# Minibinder design against an IraD/Gp25-like protein

The site on this IraD/Gp25-like domain-containing protein from Comamonadaceae posed a mixed chemical problem. A helix bearing alanines, leucine and methionine lay beside a strand, with charged and amide side chains among them, so a binder had to cover nonpolar surface while accommodating polar groups. All structures and binding outcomes here were computed, and none was measured in the lab.

Target sequence: MMNVKTGRRLDYSAHISQSITDILTTPIGSRLMRRGYGSFIPQLIDQPMTDANILRLQAATAQAIMKHEPRTRLTRAALAFDASGRAVMQIERKDRGQASTRRQNISIQPGAGT

Starting three-helix binder, 71 residues: MKKYSKLQEKFQKLLVEFLEKVQDKFDNGDSEAVDKIVEKFFKSIEKAAKKKGASPEVLVKILEKFVKAIE

Here is the predicted structure of the unmutated complex.
Amino acid sequence: MMNVKTGRRLDYSAHISQSITDILTTPIGSRLMRRGYGSFIPQLIDQPMTDANILRLQAATAQAIMKHEPRTRLTRAALAFDASGRAVMQIERKDRGQASTRRQNISIQPGAGT
Amino acid sequence: MKKYSKLQEKFQKLLVEFLEKVQDKFDNGDSEAVDKIVEKFFKSIEKAAKKKGASPEVLVKILEKFVKAIE
């Protein structure tokens, strides 16, 4: 039996973050039981990183989160690159029932496999 | 930090507005309408992007049209 007195908000926020990461990194059609689950991000990240592709990635992020994660509201999405040059989606979101905005960084481009 | 173009800044601003308006409809119990609007928006973006010659200006214009269409 779990004691959840002070950890309740952390569990809630952590579950949302985990869900968002899973949504953005799951190719649409890759789940046998949920063919519509996921995002177009895995497909888009393989294409040249033009201005148009950056806009598509940001639109895909918004669409996927709004479709699959109703516990939060996306307020900002911006593509960035880490020190290794890999694409990272930086988001800001406001979780339902929370007063403050939360930031999350999602690695959307798999690295060399380390 | 990478510099964003004027078009990227405009798109991000419009996306914030779109997300706010869609969330307002969801809060008013129009969840089916929200699904339809978001799906149609994304399909419009992808359709335009897959055509050769589609530009970031076109994608911004599509988003602008959707923002204006939502009350």

Changes always refer to the binder, and each step was made on the running best.

Step 1. For the F26L variant, we expected much weaker binding than the starting design's. F26, in helix 1, had rested against target R96, and with leucine no reliable complex was obtained. An aromatic face can stack on arginine, which leucine probably could not replicate.

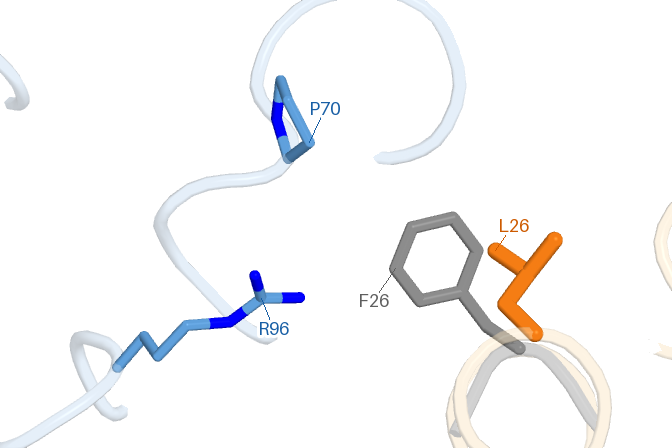
F26L near target P70 and R96, with the old side chain gray, the new one orange and target residues blue. Only one of the repeated predictions is pictured each time, with dashes for its possible hydrogen bonds; only those that persist from model to model count as bonds in the text.

Step 2. K2W+Y4E+Q12H was predicted to reduce binding sharply. In the binder's opening loop, K2 had touched target F81 and Y4 had hydrogen-bonded to the backbone of target L79, while Q12 in helix 1 had bonded to target Q58. The variant could not be placed with confidence, leaving the responsible change unknown.

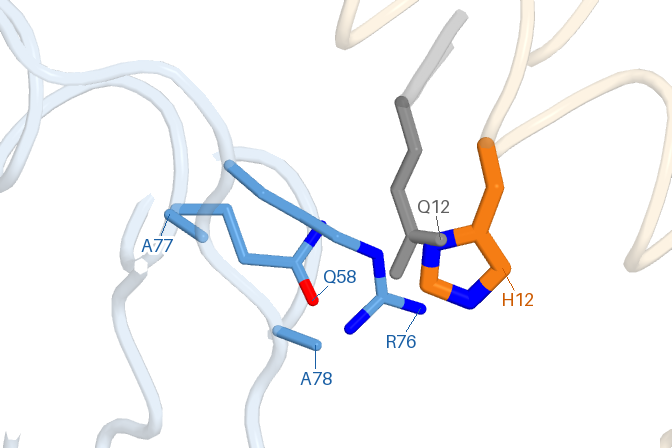
Q12H beside target Q58, R76, A77 and A78.

Step 3. K2H+Q12N+V38T was likely beneficial for binding, and it became the running best. H2 gave up the contact with target F81, N12 kept the bond to target Q58 with a shorter amide, and T38 in helix 2 touched target M66 as well as Q63. Target R73 gained a salt bridge with binder D27 and a backbone hydrogen bond with binder Q23. No change could be credited individually.

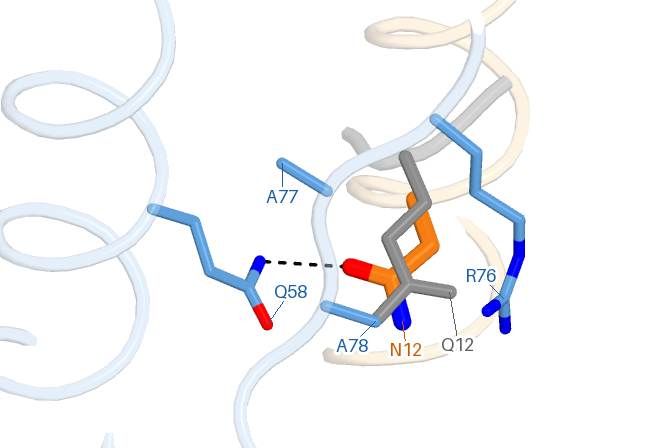
Q12N beside target Q58, R76, A77 and A78.

Step 4. With Q8R+D24P+K50Y, the modelled hold on the target was far looser. R8 touched target L55 in addition to I54, and position 50 stayed out of contact. P24 lost the aspartate's salt bridge to target R73, whose backbone bond with binder Q23 also disappeared. Proline lacks a backbone NH and may have distorted helix 1, though it was not tested alone.

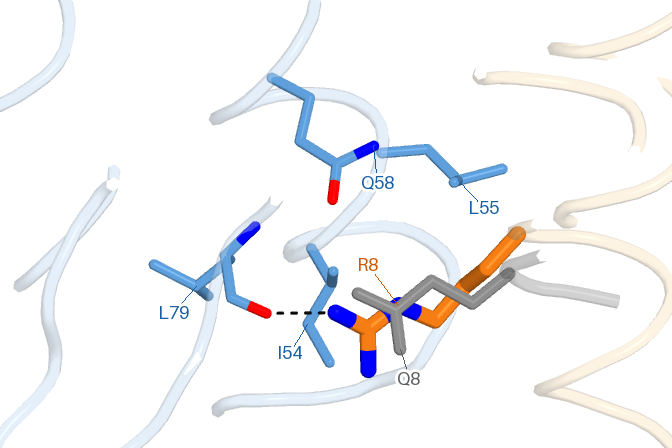
Q8R among target I54, L55, Q58 and L79.

Step 5. The affinity of V16I+E39Y+L59E was estimated to be far below the running best's, and no dependable binding mode emerged. Binder V16 had lain against target R76, E39 had grazed target Q63 and K67, and L59 in helix 3 had covered target A52 and L55. Putting a charge on that nonpolar patch was a plausible, unproven cause.

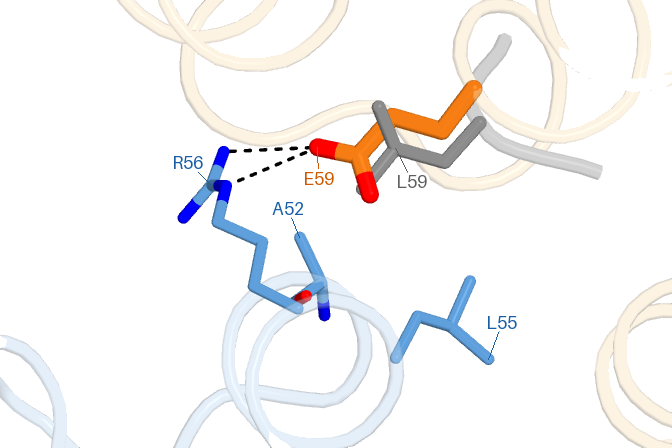
L59E next to target A52, L55 and R56.

Step 6. Where V16S was made, predicted affinity climbed, and the change was carried forward. Valine had only leaned on target R76, whereas serine hydrogen-bonded to the backbone of target T75. A small hydroxyl apparently suited the strand's edge, outweighing the loss of the backbone bond between binder Q23 and target R73.

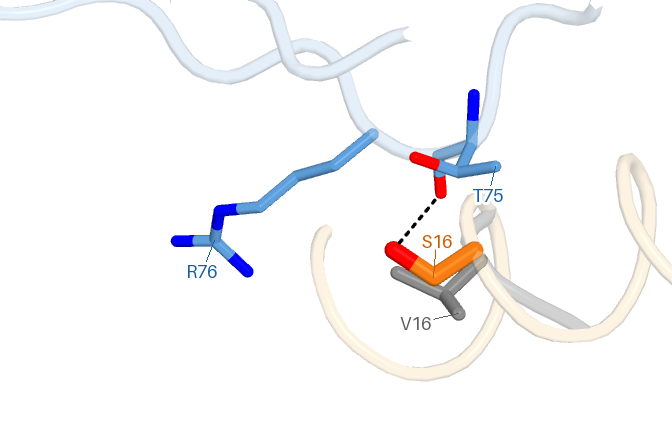
V16S alongside target T75 and R76.

Step 7. For K21G+Q23Y+D30K, we expected binding on par with the running best's, which was retained. Binder positions 21 and 30 had no lasting target contact before or after. Y23, like the glutamine, lay against target M66 and R73 and hydrogen-bonded to the backbone of L74.

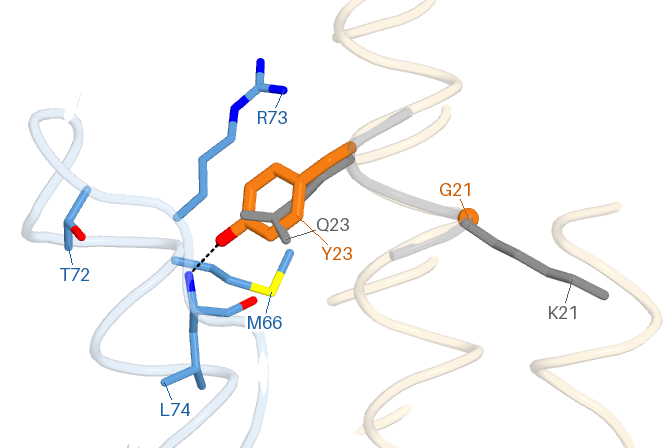
Q23Y and K21G, with target M66, T72, R73 and L74.

Step 8. Q23Y alone did not appreciably alter predicted binding and was set aside. Tyrosine again reproduced the glutamine's contacts, suggesting that either side chain could supply both packing surface and a hydrogen bond.

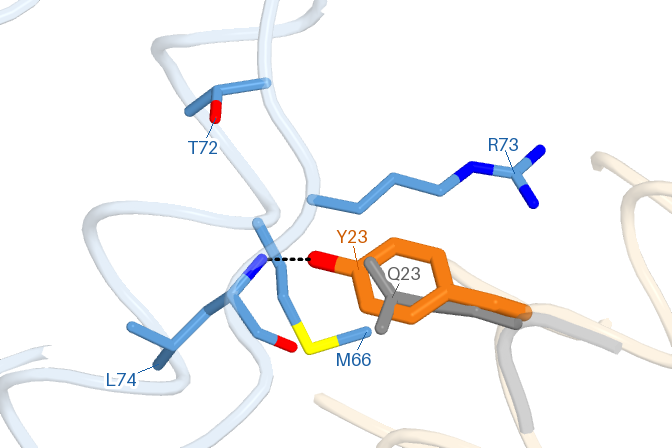
Q23Y against target M66, T72, R73 and L74.

Step 9. D35K was likely very detrimental to binding. D35, in helix 2, had sat against target K67, but the lysine made no stable contact and the binder shifted. Binder L7 and Q8 found new contacts, while N12 and L15 left target Q58 and S16 lost target T75. Repulsion between the two lysines may have driven the move.

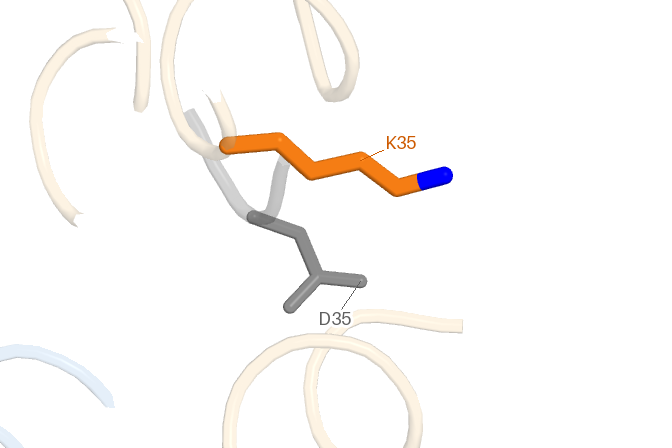
D35K, with the old binder superimposed on the new pose and no target residue near enough to draw.

Step 10. With V34A+E46D+K61A, the modelled hold was looser. A34 lost the valine's faint contact with target M66, D46 kept the salt bridge to target R56, and position 61 remained away from the target. Binder K50 came close to the like-charged R56, while binder L19 and P56 lost target M66 and A52, respectively. The shorter helix 2 side chains may have altered the fit.

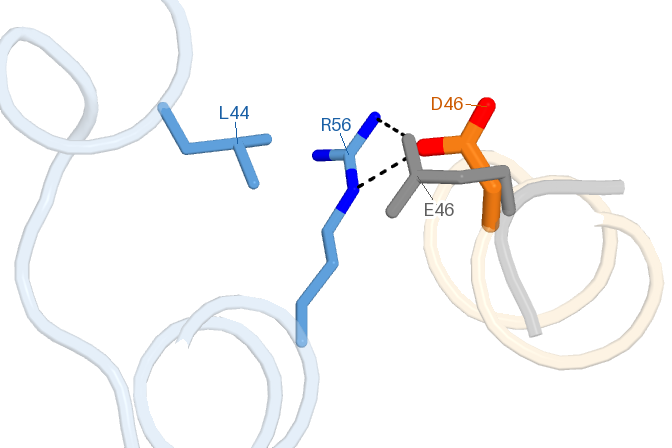
E46D near target L44 and R56.

Step 11. The L19M variant's affinity was estimated to be much lower than the running best's. Leucine in helix 1 had nestled among target M66, L74 and T75, whereas methionine left T75 and reached A62 and R73. Binder N12 exchanged its bond to target Q58 for the A77 backbone, and S16 lost its bond to T75. Leucine's branched shape seemed to matter for aligning these polar neighbors.

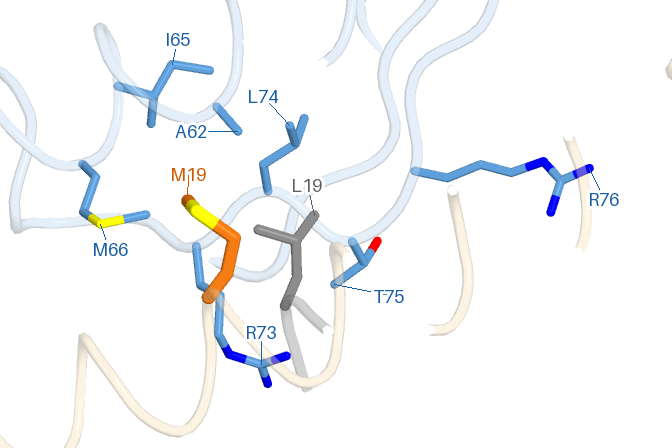
L19M among target A62, M66, R73, L74 and T75.

Step 12. Where Y4N+F11W+F42H was made, predicted affinity fell steeply. N4 bonded to target D51, and W11 touched target A59 as well as L55. H42 bonded to target Q63 but abandoned the phenylalanine's packing on F40, A59 and A60. The binder moved, losing its S16 hydrogen bond, L19 contact with target M66 and E46 salt bridge. The new polar bonds apparently could not compensate.

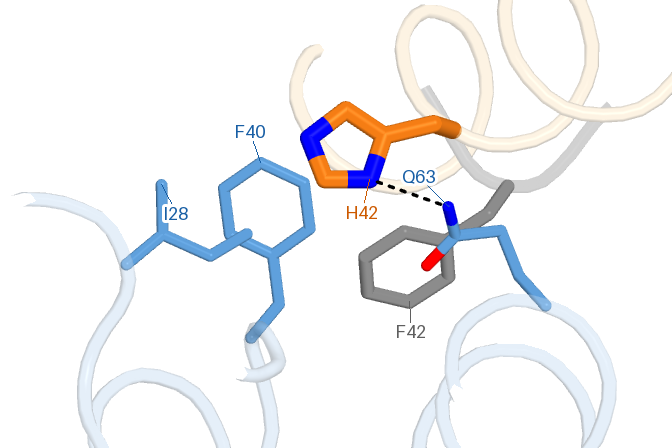
F42H with target I28, F40 and Q63, the old binder superimposed on the new pose.

Step 13. For F11S+L15F+I45L, we expected far weaker binding than the running best's. S11 scarcely reached target L55, which phenylalanine had covered. F15 spread beyond target Q58 onto A59 and A62, and L45 traded target A59 for L55. Binder E46 lost its salt bridge, and L19 left target M66. Redistributing bulk probably spoiled the fit against the target helix.

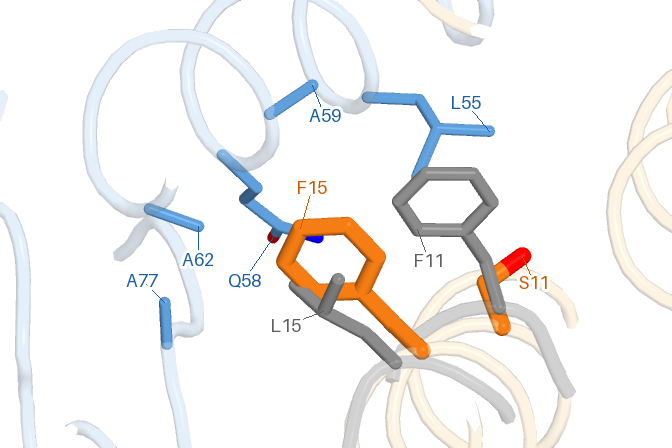
L15F and F11S facing target L55, Q58, A59, A62 and A77.

Step 14. Q23Y+K36R+E39S was predicted to boost binding and became the running best. Y23 kept the glutamine's contacts, R36 stayed clear of the target, and S39 dropped a marginal contact with target Q63, which binder T38 also left. Binder H2, L15 and V34 gained packing on target F81, A62 and M66, respectively. Since Q23Y alone had been neutral, the gain presumably required one or both helix 2 changes, though their own contacts did not explain it.

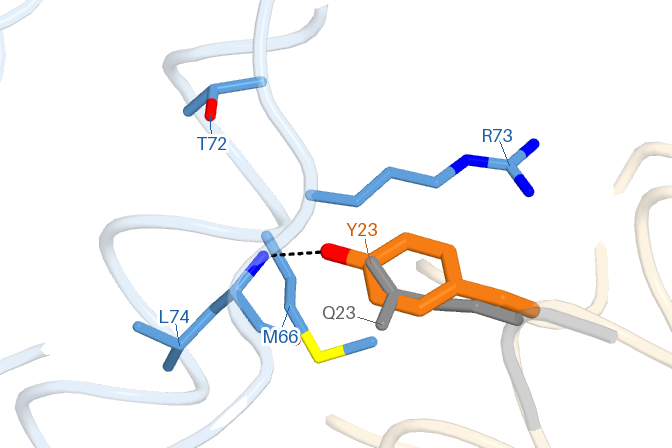
Q23Y beside target M66, T72, R73 and L74.

Step 15. L19H+V34D+A49W was likely highly detrimental to binding. H19 lost target M66 and L74, touching only R73 and T75, and D34 also left M66. W49 extended beyond target R56 to F40, L44 and A60. The binder shifted, and its opening loop lost target A78, F81 and Q90. Polar groups near M66, added bulk at binder position 49, or both may have displaced it.

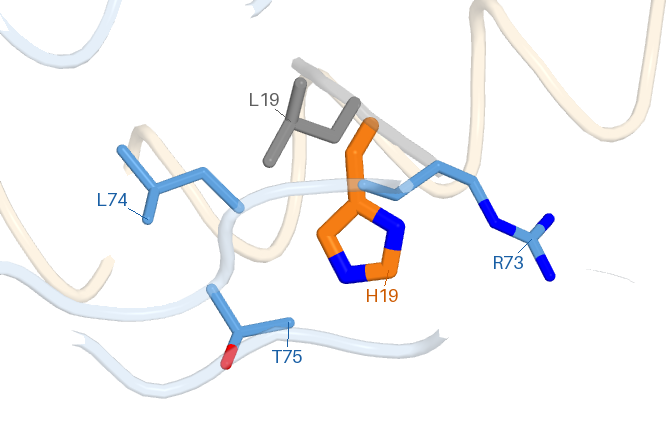
L19H near target R73, L74 and T75, the old binder superimposed on the new pose.

Step 16. With K61A, the modelled hold was neither tighter nor looser, so the change was not kept. This helix 3 position made no lasting target contact either way, and the contact between binder H2 and target F81 vanished without evident cost. That pointed to V34A, E46D or both as the cause in step 10.

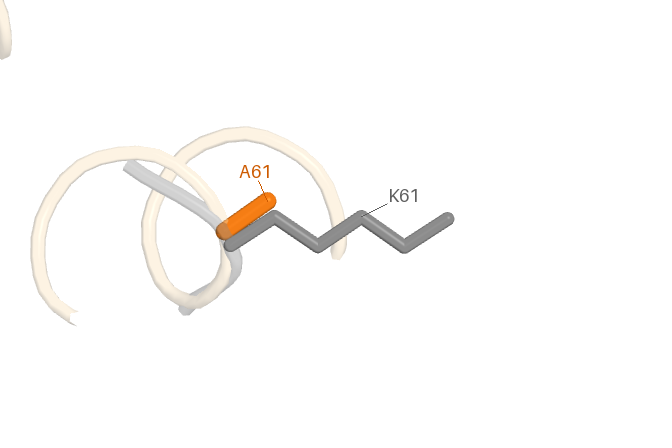
K61A, with no target residue near enough to draw.

The overall best came from step 14 and carried K2H+Q12N+V16S+Q23Y+K36R+V38T+E39S. It had a confidently modelled interface and was predicted to bind far better than the start.

Final sequence: MHKYSKLQEKFNKLLSEFLEKVYDKFDNGDSEAVDRITSKFFKSIEKAAKKKGASPEVLVKILEKFVKAIE

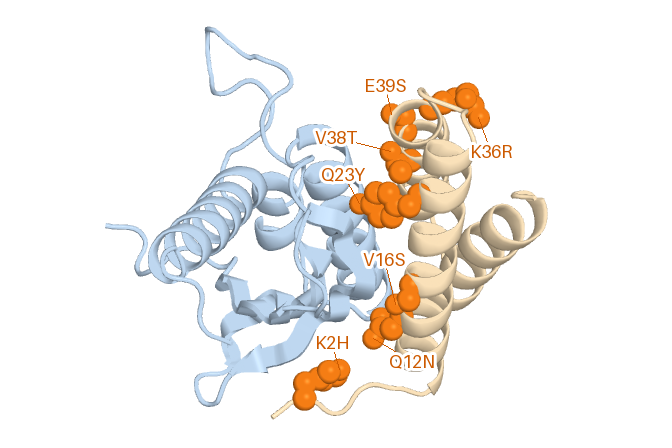
The final complex, with the target pale blue, the binder pale orange and side chains differing from the start as orange spheres.

The predictions favored closely fitted nonpolar side chains along the target helix: binder F11 and L59 on target L55, L15 on A62, F41, F42 and I45 around A59, and L19, V22 and V34 on M66. Single changes supported leucine at binder position 19, an aromatic ring at 26, a small hydroxyl at 16 for the strand backbone, and aspartate at 35 near target K67. Binder position 23 accepted glutamine or tyrosine. The best design also paired an amide at 12 with target Q58, and acids at 27 and 46 with target R73 and R56.

The predictions argued against F26L, L19M and D35K. With less certainty, because they were tested only in combination, they also disfavored proline within helix 1 and polar or bulkier replacements in the nonpolar patch, even where these added contacts.